Q: What is the target?

A: It is the mini-circle protein from Actinomycetes, paired here with a 63-residue minibinder. Every structure and binding outcome described comes from computer prediction, not measurement.

Q: The target sequence is: MTWTAPDVERSEDYPERRNETEQVLLRDWLDWHRATLLRKCAGLDAVQLATRAVPPSKLSLLGLVRHMSDTERGWVRQTFRGEQVPDLYYRPERPDADFAEAEPDGAEDDLSTYRAECRAVDAALEGASLNDTFLFRDRAHSVRWMWQHLVEEYARHNGHADLIREAMDGDVGL

The starting binder is: MEGYELNGEEREAFKRFLIEKFGEEKGEELFEYAERTEYSSDYLFYYKFIEYYYDEFMEFLKQ

Predicted starting complex, target first:
């Protein structure tokens, strides 16, 4: 086994800054969850990352990484900023491609893509006010709502990652 | 635009549409995808999916 997913730094006691502005708190929670997903991958090889460890679920850790790459891209870059960039994995004729096409051979590239997407999303968020609005399904949404929804998506999917990792090697915890 | 909400009858028709377009196995798989994503944190992708097929589905309903 020559490649394993790298470890990442994350505070162990949730985001450490607890008395801050809404924007700082939202930023810290998003970054904490991003790091949490990567820590659930840390130390596993490509085959382990692509394993659907909790049948009958089709979820894998690698699939979750791919999914969150498209989730951040879809909300921030495509929906909020209106950037004309394609989805990374999603296609209308294969909408579950994030999970269904998560394969060991692509694991290193998928993790690299996720990190790059997080940086691109952070760049796209520069200058946005929490009070800025955008349309989704012809309804106004605030940037504040989008931040909170991203945190909710990560919390849900990190809960999935917790169970997948535990099923594989007994590792538990946040 | 109404935001692409499907009621129970429209939902069953959408399943038939997917089956007719893609065959039973693939159509059922795509419908299960729609069911999993509609009422979850992943609903962004549900609406991308519905919006992509919406006009074709409306034509299907006229038949």
């Amino acid at each position: 086994m020559t490649w394993t997913a790298p470890d990442v730094e994350r505070s162990e006691d949730y985001p450490e800054r607890r008395n801050e502005t809404e924007q700082v708190l939202l930023r810290d929670w998003l970054d904490w969850h991003r790091a949490t997903l990567l820590r659930k991958c840390a130390g596993l090889d490509a085959v382990q990352l692509a394993t659907r460890a909790v049948p009958p679920s089709k979820l894998s850790l690698l699939g979750l990484v791919r999914h969150m790459s498209d989730t951040e891209r879809g909300w921030v870059r495509q929906t909020f900023r209106g950037e004309q960039v394609p989805d990374l994995y999603y296609r209308p004729e294969r909408p579950d491609a994030d999970f269904a096409e998560a394969e060991p051979d692509g694991a290193e590239d998928d993790l690299s893509t996720y990190r790059a997407e997080c940086r691109a999303v952070d760049a796209a968020l520069e200058g946005a006010s929490l009070n800025d609005t955008f349309l989704f399904r012809d309804r106004a949404h605030s940037v504040r709502w989008m931040w909170q929804h991203l945190v909710e998506e990560y919390a849900r999917h990190n809960g999935h990652a917790d169970l997948i990792r535990e099923a594989m090697d007994g590792d538990v915890g946040l | 635009m109404e935001g692409y909400e499907l009621n129970g009858e429209e939902r069953e028709a959408f399943k038939r549409f997917l089956i007719e377009k893609f065959g039973e196995e693939k159509g059922e798989e795509l419908f299960e995808y729609a069911e999993r994503t509609e009422y979850s944190s992943d609903y962004l992708f549900y609406y991308k999916f519905i919006e992509y097929y919406y006009d074709e589905f409306m034509e299907f309903l006229k038949q």

Where do they meet?

A: The target's site spans helical residues, including H67, W75, H149 and E153, a loop from D87 to D96, and the stretch around F136 and R137. The binder lays its third helix across this surface, flanked by its second helix and N-terminal loop. Each step is compared with the parent sequence, the best design so far.

Q: Step 1 makes E29H and Y33K in the binder's second helix. What happens?

A: Predicted binding is greatly reduced. In the parent, E29 sits near the target's like-charged D96, while Y33 rests against P95 and D96. The variant has no reliable placement. Losing the ring may outweigh any relief from repulsion, but the changes cannot be separated.

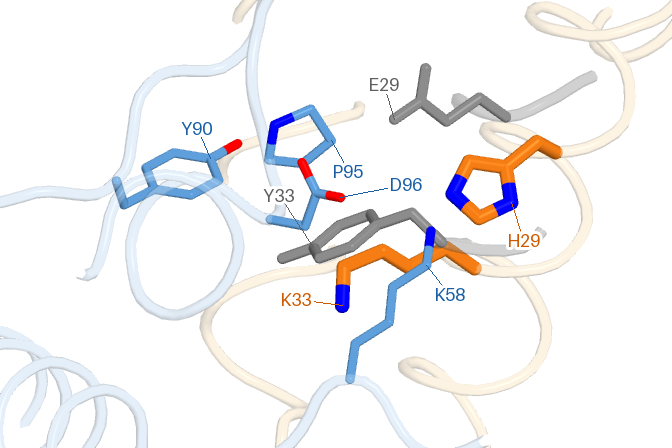
Y33K and E29H near target P95 and D96, with old side chains gray, new ones orange and target residues blue. Throughout, dashed lines are the polar contacts of just the one model drawn; the text counts only contacts that most of the models share.

Q: What about D42K with Y53A in step 2?

A: The modelled interaction gets much weaker, with no dependable docking. The binder's loop residue D42 hydrogen-bonds to the target's H67 and H157, and Y53, in the third helix, to the backbone of P92. Lysine reverses the charge and alanine removes the ring, so either could be responsible.

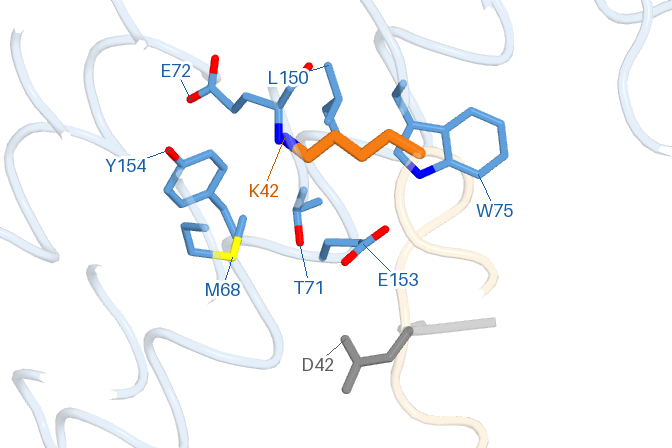
D42K, overlaid on the earlier design's pose, near target T71, W75 and E153.

Q: Step 3 pairs L44I with Y53F, both in the third helix. How does it fare?

A: Predicted binding is reduced. Isoleucine keeps leucine's contacts with the target's G74, W75 and F136. Phenylalanine loses the hydrogen bond to P92 and only grazes it, making Y53F the likelier cause.

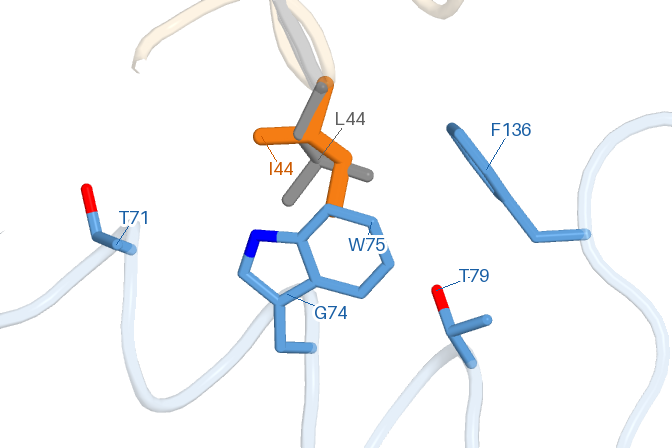
L44I beside target G74, W75 and F136.

Q: And R36H with F49Y in step 4?

A: The pair is expected to reduce affinity. The binder's R36, in the second helix, only brushes the target's D96, while F49, in the third, lies against P95 and bonds to Y90 through its backbone. An added hydroxyl might fit poorly there, but the variant's placement is too uncertain to tell.

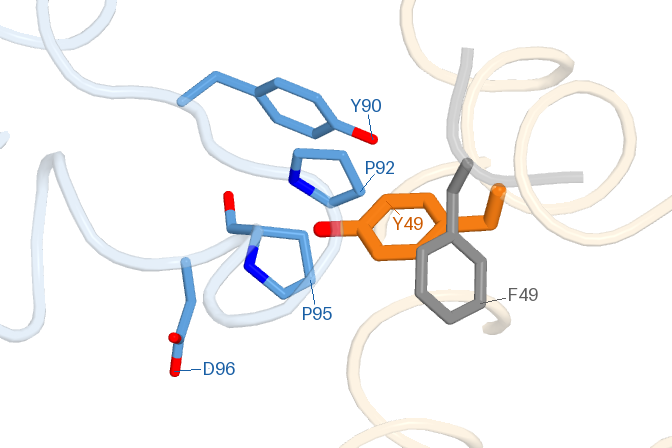
F49Y, overlaid on the earlier design's pose, near target Y90 and P95.

Q: Step 5 brings L44F and F49M. What follows?

A: Predicted binding falls sharply, and no convincing complex emerges. Phenylalanine may crowd leucine's space by the target's G74 and W75, while methionine gives up a flat face against P95. Either could contribute.

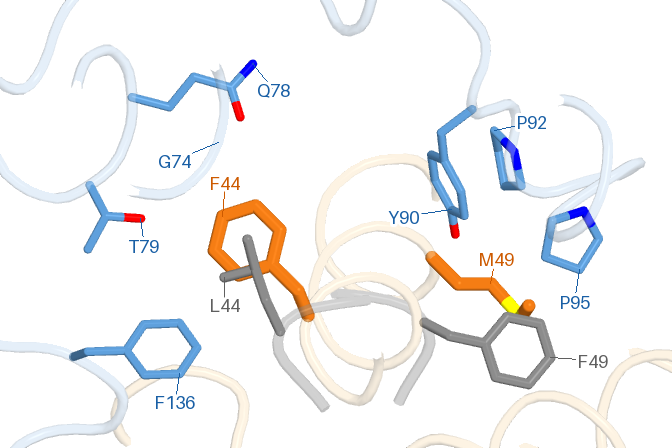
L44F and F49M near target G74, F136, Y90 and P95.

Q: What does Y33F do in step 6?

A: Predicted binding is improved, and this becomes the parent sequence. Phenylalanine meets the target's P95 and D96 just as tyrosine does. The contacts do not explain the gain, though a less polar ring may suit the proline surface.

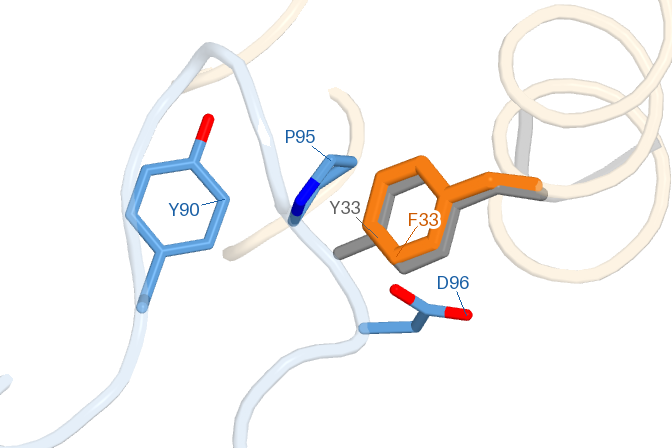
Y33F beside target P95 and D96.

Q: Step 7 combines D42E and L44V. How do they do?

A: The modelled interaction becomes far weaker, without a trustworthy binding arrangement. In this parent, D42 forms a salt bridge with the target's R156 as well as bonding to the histidines. Glutamate may overreach those partners, and valine may fall short of W75 and F136.

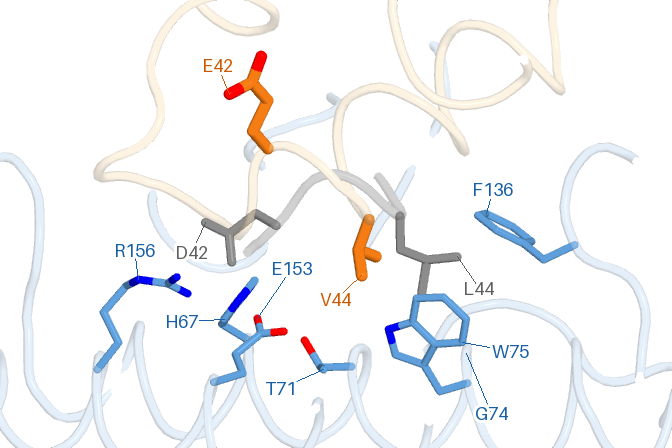
D42E and L44V near target H67, R156, W75 and F136.

Q: What comes of F33M with F45V in step 8?

A: A large loss of affinity is expected. The binder's F45, in the third helix, nestles among the target's H67, D70, T71 and Y90, while F33 covers P95. Removing both rings plausibly strips away too much packing, but the variant cannot be placed reliably.

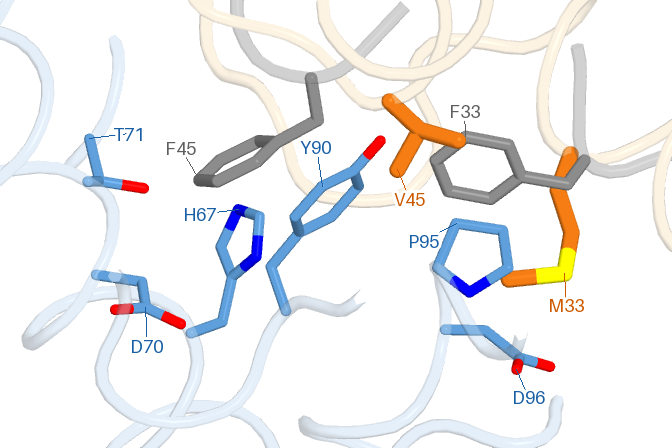
F45V and F33M, overlaid on the earlier design's pose, near target H67, Y90 and P95.

Q: Step 9 is R36D alone. What is the result?

A: Predicted binding is reduced. In the current parent, R36 makes a salt bridge with the target's D96. Aspartate keeps no lasting contact, as might be expected of a short acid facing another acid.

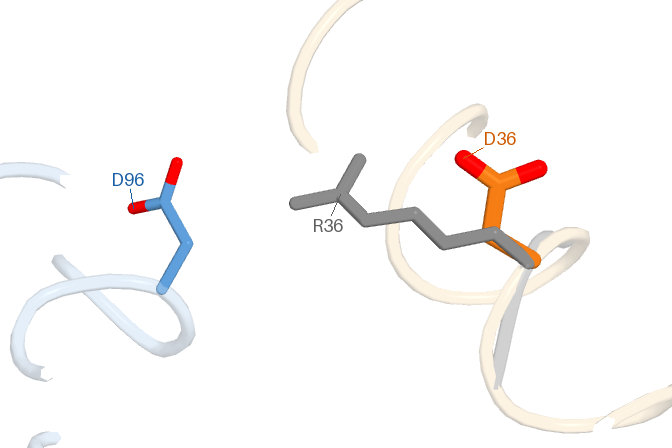
R36D near target D96.

Q: And Y53F by itself in step 10?

A: The modelled interaction gets weaker. Without the hydroxyl, the hydrogen bond to the target's P92 backbone disappears and the ring hardly reaches that proline. This suggests the hydroxyl holds the ring in place, and could account for step 3.

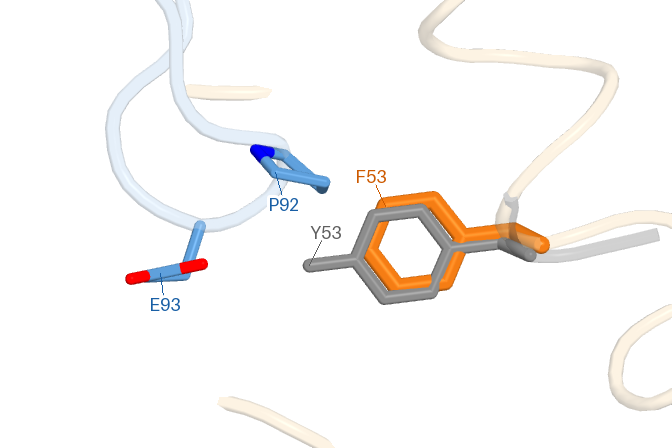
Y53F near target P92 and E93.

Q: How does F33I fare in step 11?

A: Predicted binding drops steeply, although isoleucine still touches the target's P95 and D96. The binder's K26 loses its bond to the E93 backbone and S41 leaves E153, while E5 and E29 gain salt bridges with R139 and R94. These shifts do not readily explain so large a drop, but a flat ring may seat against the loop better than a branched chain.

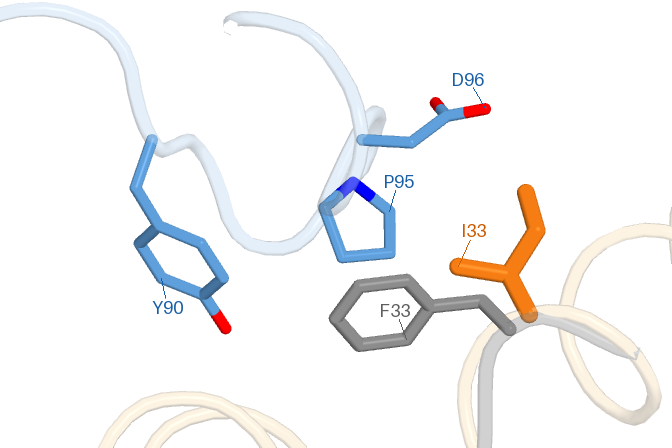
F33I beside target P95 and D96.

Q: Step 12 makes Y43L, early in the third helix. What happens?

A: This is expected to reduce affinity. Tyrosine sits among the target's W75, F136, W145 and H149, whereas leucine merely skims F136. The binder's neighbouring D42 also loses its links to H157 and R156, though E29 gains a salt bridge with R94. The large ring appears to fill this aromatic pocket and steady the adjacent loop.

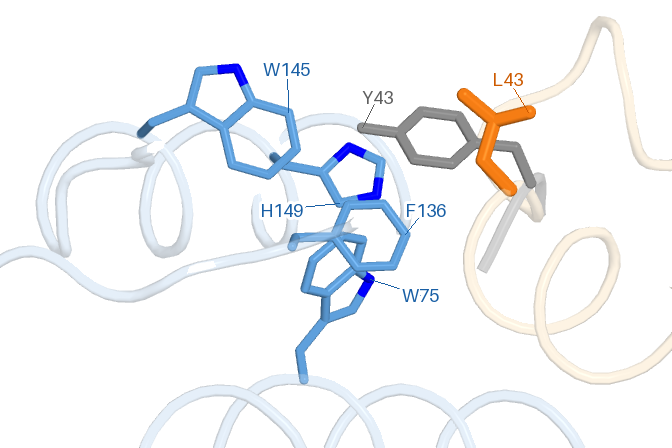
Y43L among target W75, F136, W145 and H149.

Q: What about the loop changes E5D and S41Q in step 13?

A: Predicted binding is reduced. Aspartate preserves the salt bridge to the target's R137. Serine touches E153 and hydrogen-bonds to R156 and, through its backbone, H149; glutamine keeps none of this, and the binder's D42 loses both histidines. The bulkier residue at 41 is the likelier cause, though it is not isolated.

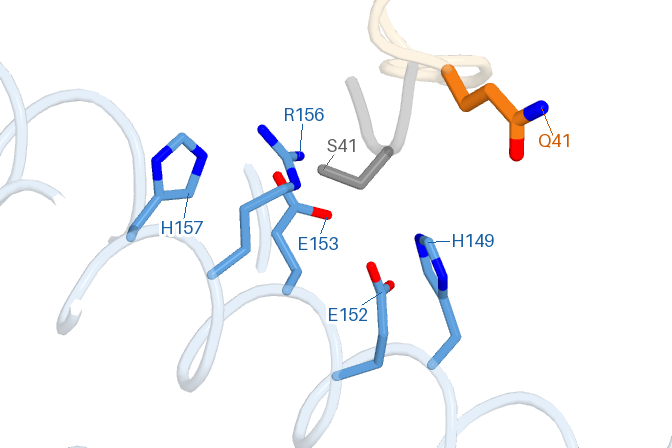
S41Q near target H149, E153 and R156.

Q: Step 14 changes two loop residues, G3N and Y39D. With what effect?

A: The modelled interaction gets stronger, and both changes carry forward. Glycine only brushes the target's R137 and D138, whereas asparagine hydrogen-bonds to R137. Position 39 has no stable target contact before or after. The new bond may help, but the gain belongs to the pair.

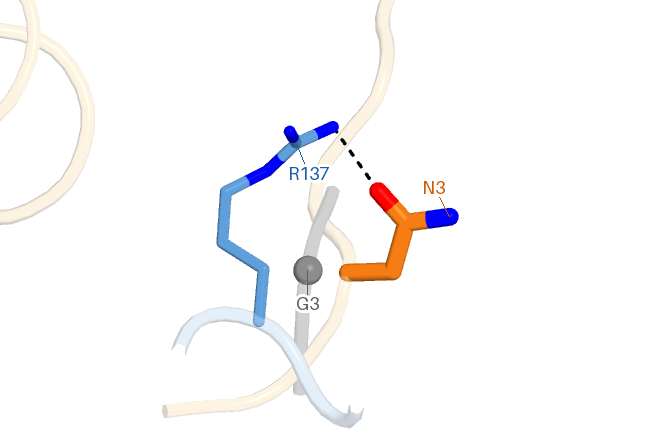
G3N beside target R137.

Q: And N3Y with L44T in step 15?

A: Predicted binding is much reduced, and the binder's position becomes uncertain. Tyrosine replaces the amide that bonds to the target's R137, and threonine brings a smaller, polar group to the nonpolar patch at W75 and F136. Either may hurt.

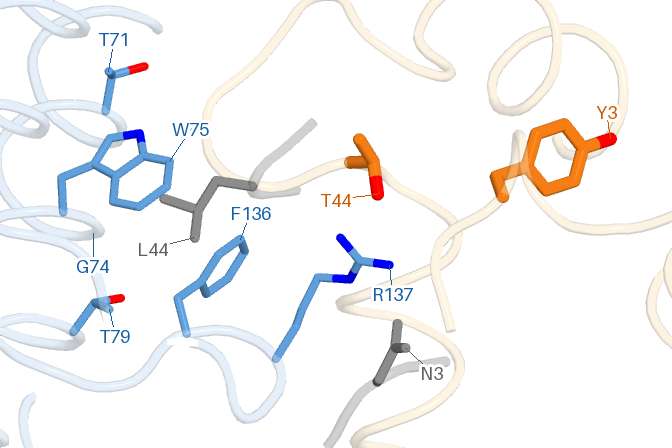
L44T and N3Y, overlaid on the earlier design's pose, near target W75, F136 and R137.

Q: Step 16 introduces E2K and Y52H. How do they do?

A: They are expected to enhance affinity, and both join the parent sequence. Near the binder's N-terminus, lysine barely reaches the target's R137 and D138, like the glutamate it replaces. In the third helix, histidine keeps tyrosine's contact with P92. The binder's N3 gains a backbone hydrogen bond to D138, so the terminus may settle better, but neither change can be singled out.

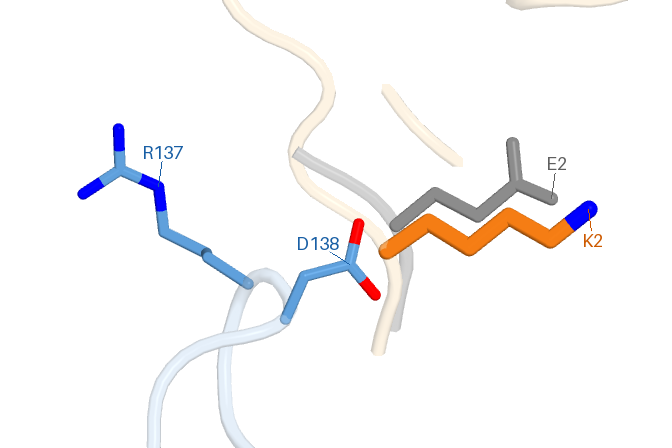
E2K near target R137 and D138.

Q: What does F45M do in step 17?

A: The modelled interaction weakens. Methionine retains the target's H67 and D70 but misses T71 and Y90, and the binder's M1 lets go of F136 and R137. The binder's S41 and Y43 gain contacts, apparently too little to compensate. A broad ring seems to span this site better.

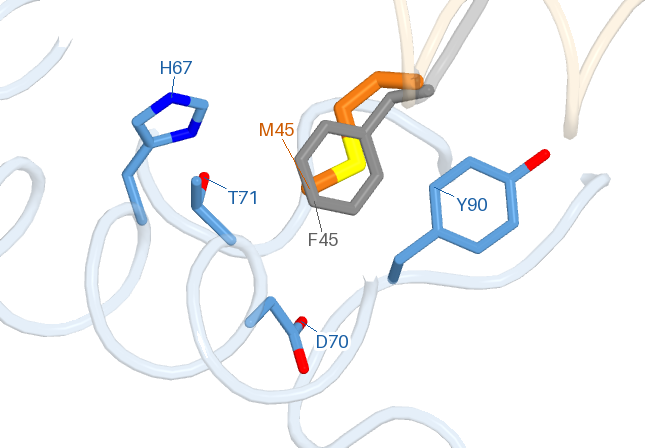
F45M among target H67, D70, T71 and Y90.

Q: Which design is best overall?

A: The one from step 16, carrying E2K, G3N, Y33F, Y39D and Y52H. Its predicted binding is far better than the starting binder's, and its interface is modelled with confidence.

Its sequence is: MKNYELNGEEREAFKRFLIEKFGEEKGEELFEFAERTEDSSDYLFYYKFIEHYYDEFMEFLKQ

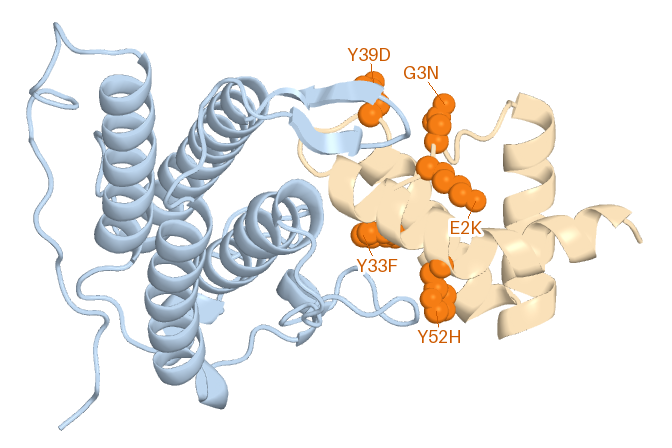
The final complex, with the target pale blue, the binder pale orange and side chains that differ from the start as orange spheres.

Q: So what does this target want from a binder?

A: The predictions favor aromatic side chains at binder positions 43, in the W75 and F136 pocket, and 45, between H67 and Y90. Along the target's proline-bearing loop, they favor phenylalanine at 33, tyrosine with its hydroxyl at 53, and arginine at 36 facing D96. Position 52 accepts histidine.

Evidence from paired changes supports keeping the binder's small S41, the short acid D42, and the nonpolar L44 and F49, and placing asparagine at 3 beside the target's R137. The binder's K48 bridges to D87, but is never varied. The predictions argue against aliphatic replacements for the rings at 33, 43 and 45, an acid at 36, and losing the hydroxyl at 53.